Side-chain replacements in a minibinder against an Acidobacteriota protein

The target was a carboxypeptidase regulatory-like domain-containing protein from Acidobacteriota.

Target sequence: MNAKQKTTNRSNMARTLTIAAAAVLALGLGPLAKAADKGCTNATISGTFSQRGTGVITAPASLAGPMANAGTLTFDGNGGVTGVVVNSLNGTIVTGTEKGTYHVNADCTGTYTVQISPLGITGNAYFVINDLANEIQILTTDPDVVIVCVARRQFPVGDWRQ

Starting binder sequence: SDADDAEVINKIVDVLEAKNGDFTPDDTEEIAKDPDVKKELKKDKKKTGIGSDIANLMIVIAAIKKYQAKRAAAA

Backbone model:
């Protein structure tokens, strides 16, 4: 529940005052400063993730249609991202390779920008990391598409038996 | 419009036919960078106001698929 700090005035507050006001002020600052900082960094998502995406291409209108993909994303822990993704663009299959950069914010949101070959385009995305850092929710932010992806951390080769 | 997109697609198919290559969607970036193809995509942007990278990609893929279909029919 909201505790209001009263600016001082005083007829009644003068009698019960000083200790309660100081305590309220000290408590009131901490939550706002900490609520946005969950301690994520670029290293938080270091590793390789399987990815699937689905959505629509909305332009040009004559060629608008559904799309889907599956592939991998690899984050190097230091701002570099690569990927290999098989796309179905309204039924046309195009394998793409992605290379680019990413940034993770302290609140566990982030962005990435990749160049996608052989499609010859730039892809931009916003993402959110879950509390175990093993799943990433991804939304493309480029015009003329509405695409969401989910990426889930893969086990390293040989690790899942250890 | 649909008709403007079809016109650009057909003009890109003409460019591909003149080059007479075995083009597939894996060649999309190379084709999209071709000066004659860029010229046609730029004309379409002026007419329609739509020229995002995604929209251009879809036009080029459509042209490649139409070109492939024409070659298959001629064989």
């Amino acid at each position: 529940m909201n505790a209001k700090q009263k600016t001082t005035n005083r007829s009644n507050m003068a009698r019960t005052l000083t200790i309660a006001a100081a305590a309220v002020l000290a408590l009131g600052l901490g939550p706002l400063a900490k609520a946005a900082d969950k301690g994520c960094t670029n290293a938080t998502i270091s590793g390789t993730f399987s990815q699937r995406g689905t959505g629509v291409i909305t332009a040009p209108a004559s060629l608008a249609g559904p799309m889907a993909n599956a592939g991998t994303l690899t984050f190097d822990g230091n701002g570099g991202v690569t990927g290999v993704v098989v796309n179905s663009l309204n039924g046309t299959i195009v394998t793409g390779t992605e290379k680019g950069t990413y940034h993770v914010n302290a609140d566990c949101t982030g962005t990435y920008t990749v160049q996608i070959s052989p499609l010859g385009i730039t892809g931009n995305a916003y993402f959110v990391i879950n509390d175990l850092a093993n799943e990433i929710q991804i939304l493309t932010t480029d015009p003329d598409v509405v695409i969401v992806c989910v990426a889930r951390r893969q086990f390293p080769v040989g690790d899942w038996r250890q | 419009s649909d008709a403007d997109d079809a016109e650009v697609i057909n003009k890109i198919v003409d460019v591909l036919e003149a080059k007479n290559g075995d083009f597939t969607p894996d060649d999309t970036e190379e084709i999209a960078k071709d000066p004659d193809v860029k010229k046609e995509l730029k004309k379409d942007k002026k007419k329609t106001g739509i020229g995002s990278d995604i929209a251009n990609l879809m036009i080029v893929i459509a042209a490649i698929k139409k070109y492939q279909a024409k070659r298959a029919a001629a064989a």

Nothing was measured experimentally: all structures and all effects on binding were computed predictions.

The first candidate, S52K, was predicted to make binding far weaker. Ser52, in a binder loop, had donated a hydrogen bond to the target's Asp144, and with lysine no reliable complex emerged. Despite its complementary charge, lysine was probably too long for a site suited to a small hydroxyl. The starting design remained the template, the best design so far.

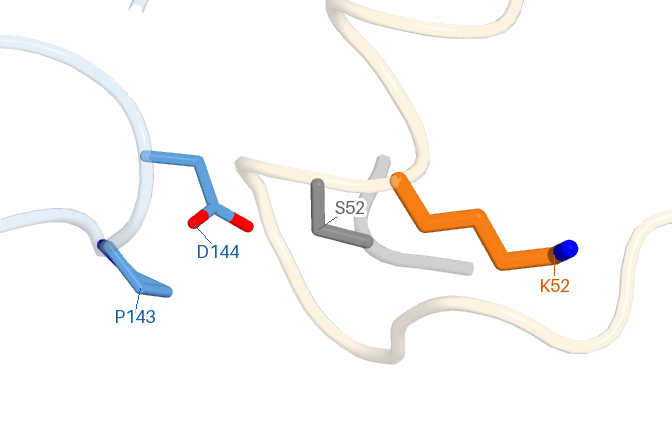
S52K beside target Pro143 and Asp144, with the old side chain gray, the new one orange and target residues blue. Only one of the repeated predictions is pictured each time, with dashes for its possible hydrogen bonds; the description keeps to bonds found in a majority of the models.

In modelled binding, the I54W variant far outperformed the template and took its place. Ile54, in the binder's fourth helix, had rested against target Asp144 and Val145. Tryptophan kept Val145, reached the target's Ile57, Ile121 and Ile147, and hydrogen-bonded to its Asp142. Longer reach into this hydrophobic strand surface plausibly explained the gain. Nearby, binder Asp53 acquired a hydrogen bond to the backbone of target Thr122.

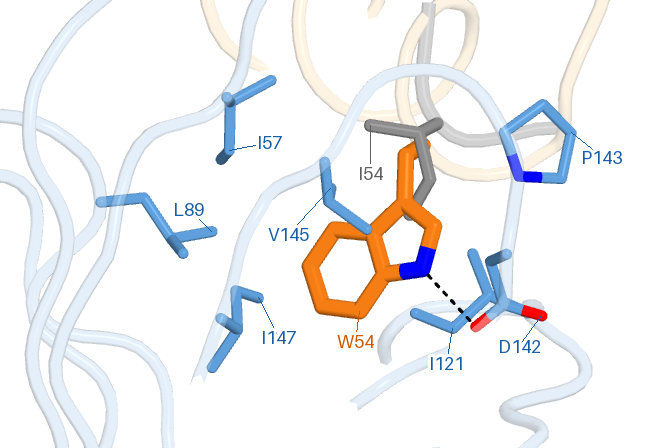
I54W among target Ile57, Ile121, Asp142, Val145 and Ile147.

The D53V variant was expected to lose much of its affinity. Asp53, in the binder's fourth helix, had lain against target Ile121 while bonding to the Thr122 backbone; the valine variant could not be placed with confidence. Valine's side chain cannot form hydrogen bonds, which may have been the cause.

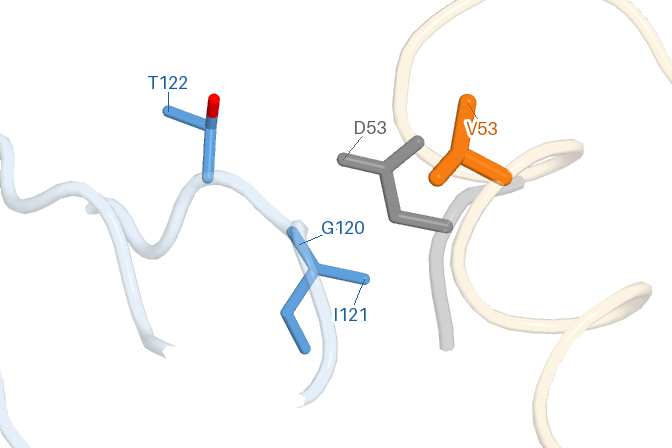
D53V beside target Gly120, Ile121 and Thr122.

I61Q made predicted binding far weaker. Ile61, further along the same binder helix, had contacted target Thr92, and glutamine left the binding mode uncertain. A polar amide may have been a poor substitute for a hydrocarbon surface here.

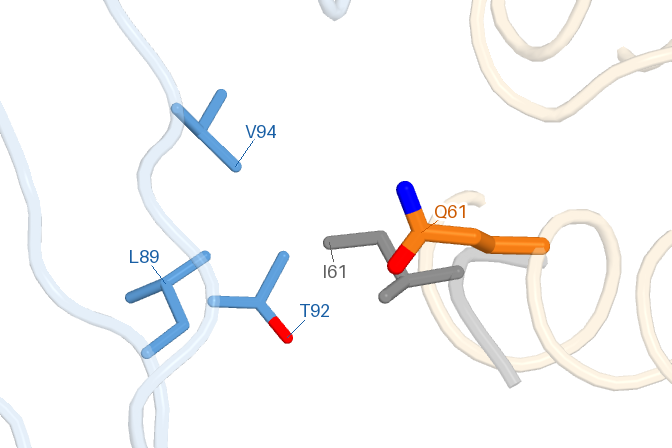
I61Q near target Leu89, Thr92 and Val94.

The candidate combining D53Q and W54F fell far below the template in computed binding. No dependable arrangement replaced the contacts of binder Asp53 with target Ile121 and Thr122, or of binder Trp54 with the hydrophobic strands. Phenylalanine is rigid and shorter than tryptophan and may have fitted poorly, but this candidate could not separate the two replacements.

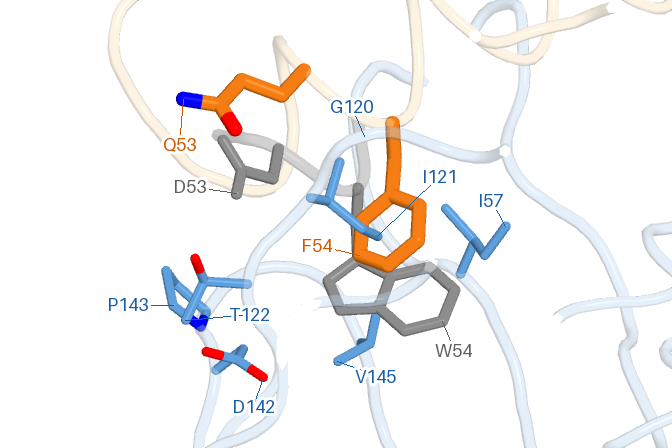
D53Q and W54F with target Ile57, Ile121, Thr122, Asp142 and Val145.

The I50L variant was predicted to lose affinity. Ile50, in a binder loop, had sat against target Ala59, whereas leucine only grazed Ala59 and Asp144. Since the two side chains are equally large and similarly hydrophobic, isoleucine's shape seemed to matter.

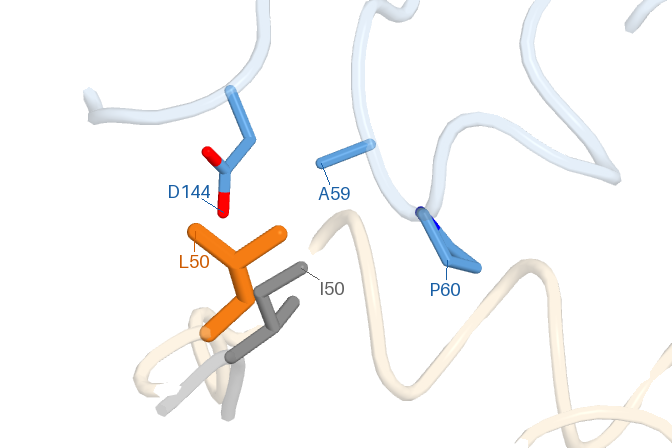
I50L near target Ala59, Pro60 and Asp144.

Together, E29M and K65N made modelled binding far weaker. Glu29, in the binder's second helix, had hydrogen-bonded to target Ser117, made a backbone-to-backbone bond with Pro118 and touched Gly120. Methionine lay against Ser117 and Pro118 with neither bond. In the fourth helix, binder Asn65 preserved lysine's hydrogen bond to target Thr92. The lost bonds pointed toward position 29, although neither replacement was tested alone.

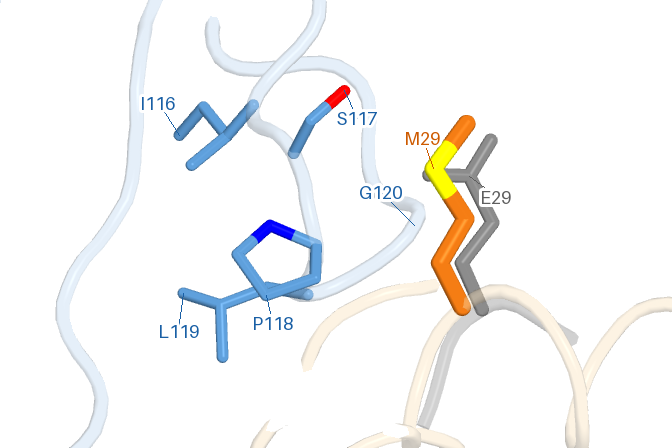
E29M beside target Ser117, Pro118 and Gly120.

The D53L variant's predicted binding underperformed the template by a wide margin. Where binder Asp53 had engaged target Ile121 and Thr122, leucine yielded no credible complex. As with valine, a purely hydrophobic side chain appeared ill suited to a polar stretch of target backbone.

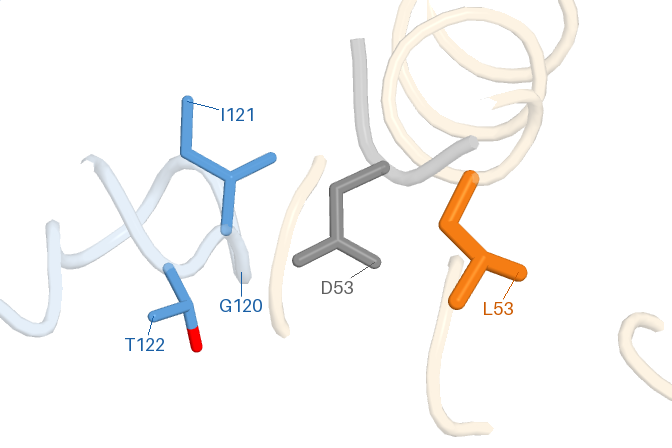
D53L overlaid on the template's pose, with target Gly120, Ile121 and Thr122.

The variant carrying P25V and D44Y was expected to gain affinity, and it became the template. In a binder loop, Pro25 had contacted target Thr92, while valine met Val94. In the binder's third helix, Asp44 had lacked a steady partner, while tyrosine settled against target Pro60. Both pairings were chemically reasonable, one joining two aliphatic side chains and the other an aromatic ring and a proline, but neither could be credited alone.

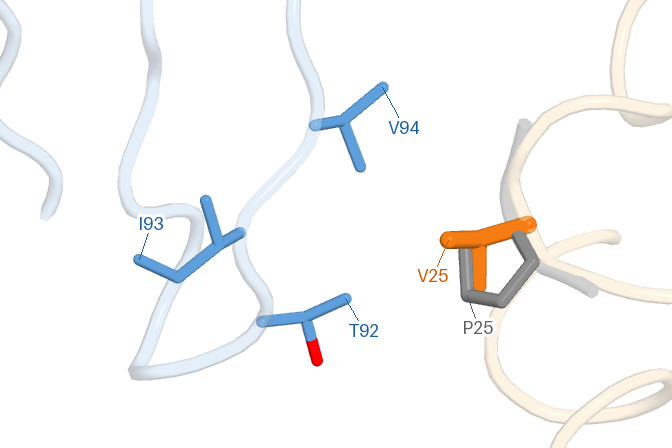
P25V beside target Thr92, Ile93 and Val94.

I50K made computed binding weaker. The contact of binder Ile50 with target Ala59 dwindled to a glancing one with lysine. Taken with leucine, this suggested that isoleucine's branching close to the backbone helped it sit against the target loop.

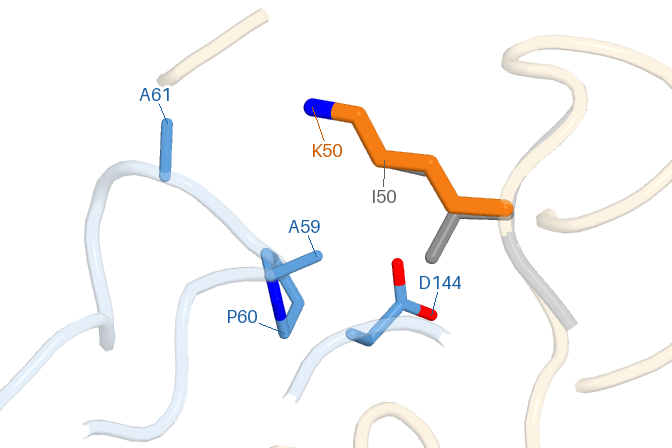
I50K near target Ala59, Pro60, Ala61 and Asp144.

The L57M variant's modelled binding paralleled that of the template, which was retained. In the binder's fourth helix, methionine met the same target residues as leucine: Leu89, Leu119 and Ile121. This hydrophobic patch apparently accommodated either side chain.

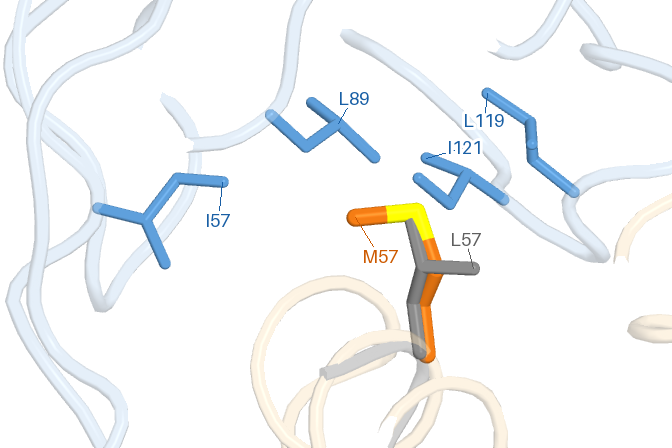
L57M among target Ile57, Leu89, Leu119 and Ile121.

The D26N variant was predicted to keep about the template's affinity and was not carried forward. Aspartate and asparagine in this binder loop both merely brushed target Pro118, so the charge probably contributed little.

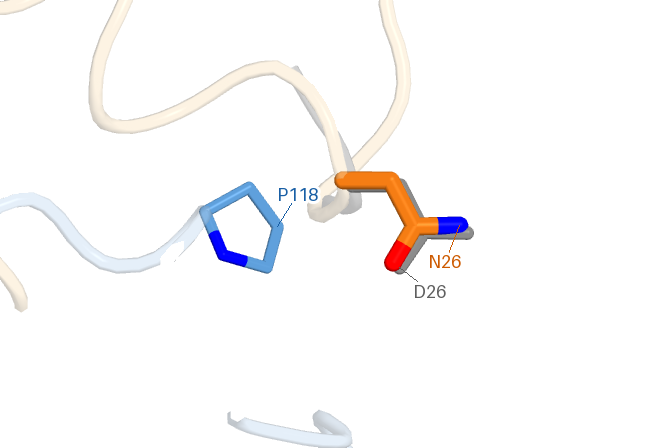
D26N near target Pro118.

D53Q alone made predicted binding little different, and the template kept aspartate. Glutamine preserved the contact with target Ile121 and the bond to the Thr122 backbone, although binder Trp54 lost its bond to target Asp142. Set against valine and leucine, this implied that position 53 needed hydrogen bonding more than charge. It also cast suspicion on W54F in the earlier pair, though the template had since changed.

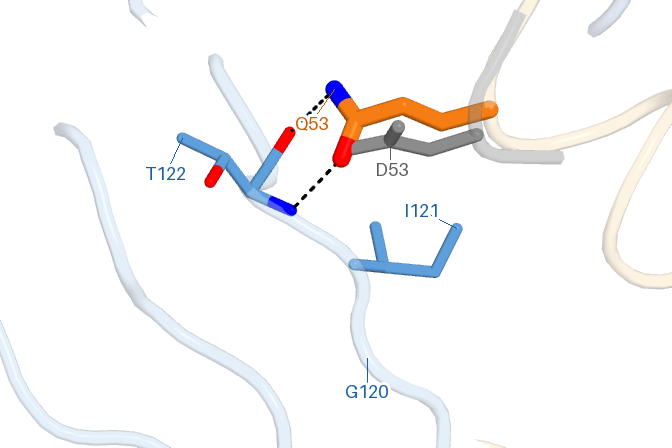
D53Q beside target Gly120, Ile121 and Thr122.

In computed binding, the A62S variant roughly matched the template without displacing it. Alanine and serine, in the binder's fourth helix, each lay against target Leu63, suggesting that either small side chain fitted.

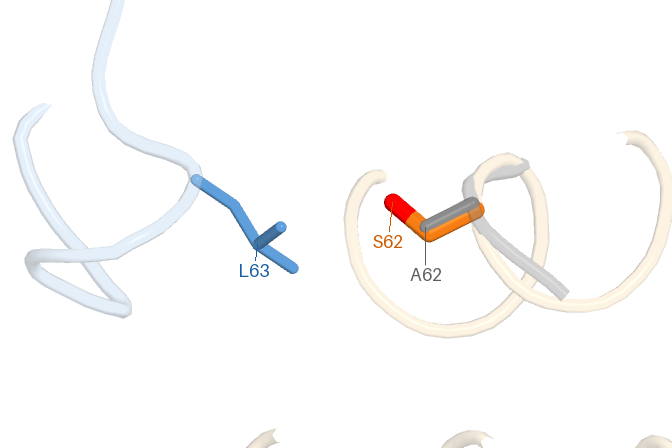
A62S beside target Leu63.

The A6K variant was expected to retain similar affinity and was not adopted. Neither residue at this position in the binder's first helix contacted the target consistently, which probably explained the indifference.

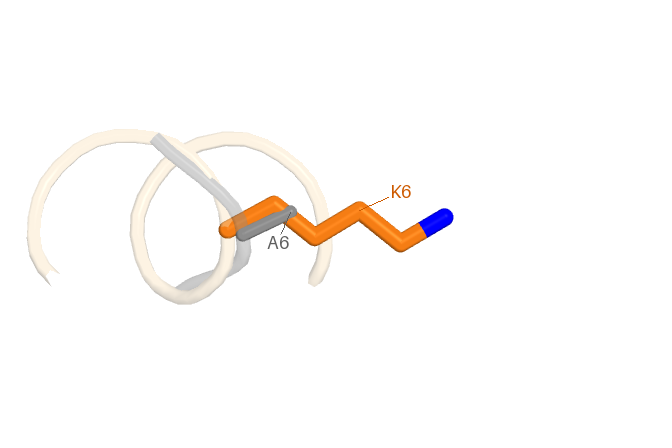
A6K on the binder, with no target residue close enough to be drawn.

D5Q made modelled binding weaker. Asp5, in the binder's first helix, had both hydrogen-bonded to and rested against target Ser62. Glutamine kept the bond but leaned on target Leu63, which binder Ile9 ceased to touch. The longer side chain may have disturbed that hydrophobic contact, although the lost charge could also have mattered.

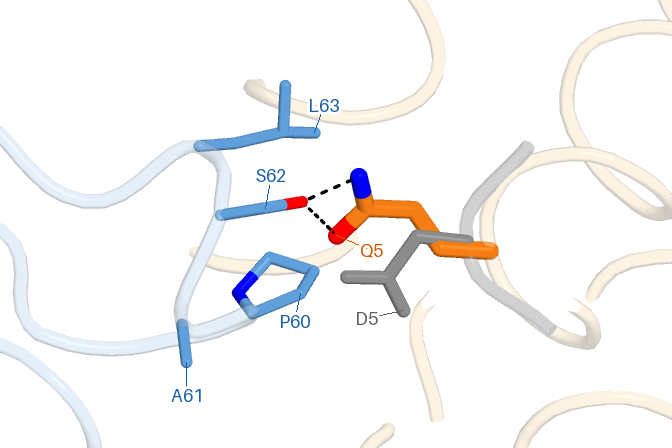
D5Q near target Pro60, Ala61, Ser62 and Leu63.

The candidate with V25L and K65R performed on a par with the template in predicted binding, and neither replacement was kept. Binder Leu25 met target Val94 as valine had, and binder Arg65 maintained the hydrogen bond to target Thr92 without lysine's additional packing. Both replacements conserved the side chain's general chemistry.

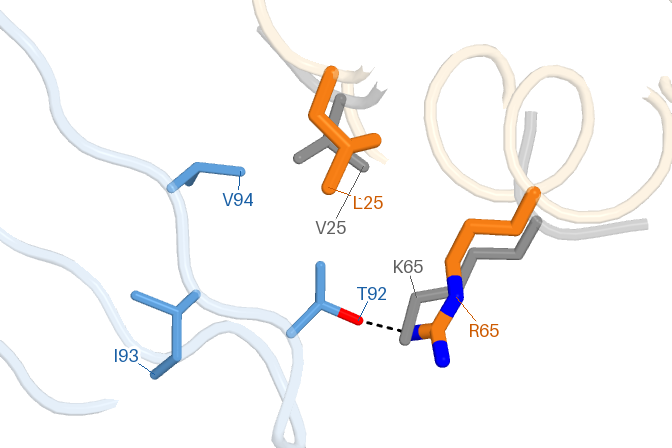
V25L and K65R beside target Thr92, Ile93 and Val94.

The W54M variant was predicted to hold roughly the same affinity, so the template kept tryptophan. Binder Trp54 had contacted target Ile121, Val145 and Ile147 and bonded to Asp142, whereas methionine met only the target's Ile57. Elsewhere, binder Thr28 gained a hydrogen bond to the backbone of target Pro118. The contacts did not fully explain this tolerance, but a long, flexible hydrophobic side chain appeared able to stand in for the indole.

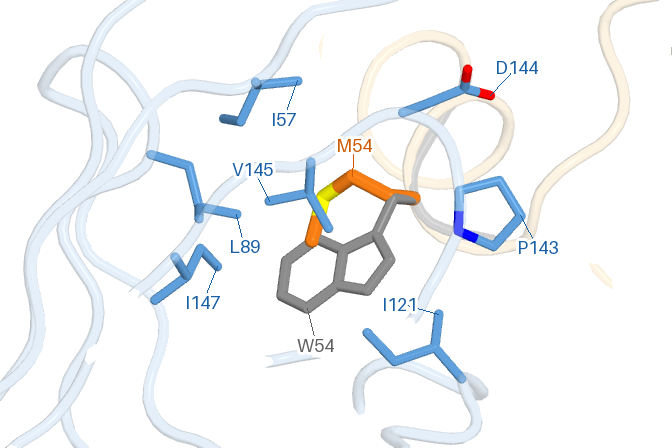
W54M among target Ile57, Ile121, Val145 and Ile147.

L57A made computed binding stronger and was carried forward. Binder Leu57 had touched target Leu89, Leu119 and Ile121. Alanine kept only Ile121, while Thr28, in the binder's second helix, came against target Leu119. A smaller side chain may have let the helices settle more comfortably than leucine or methionine allowed, although the contacts alone did not establish this.

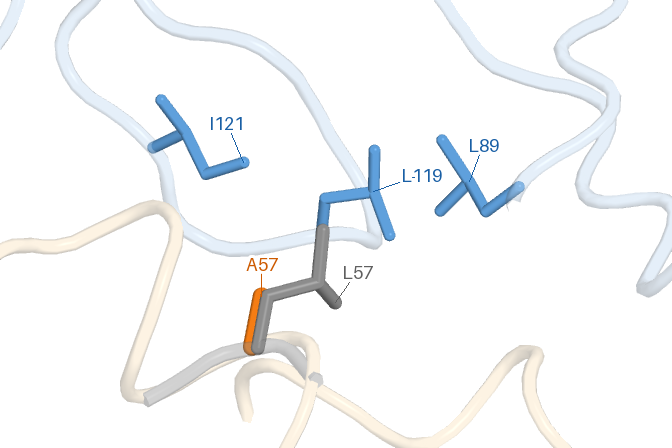
L57A among target Leu89, Leu119 and Ile121.

The best design overall therefore carried P25V, D44Y, I54W and L57A. It was predicted to bind far better than the starting design, through a confidently modelled interface.

Final binder sequence: SDADDAEVINKIVDVLEAKNGDFTVDDTEEIAKDPDVKKELKKYKKKTGIGSDWANAMIVIAAIKKYQAKRAAAA

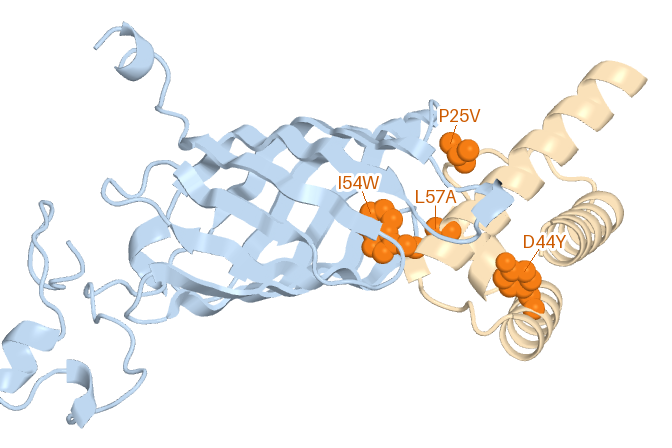
The final complex, with the target pale blue, the binder pale orange and the side chains that differ from the start as orange spheres.

Overall, the predictions favored a binder whose fourth helix covered the target's hydrophobic strands. Binder position 54 called for a long hydrophobic side chain, with tryptophan preferred to isoleucine and methionine comparable to tryptophan, while position 57 did best with a small alanine. Beside them, the predictions favored serine at 52, bonding to target Asp144, and aspartate or glutamine at 53, bonding to the backbone of target Thr122.

Around this centre, the favored binder placed Ile50 against target Ala59 and Asp5 against target Ser62, and kept Ile61. Binder Val25 and Tyr44, facing target Val94 and Pro60, were supported only as a pair, as was retaining binder Glu29 and Lys65, facing the target's Pro118 and Thr92. Binder positions 6, 26 and 62 tolerated the replacements tried. The predictions argued against lysine at 52, valine or leucine at 53, leucine or lysine at 50, glutamine at 5 or 61, and the combinations of D53Q with W54F and E29M with K65N.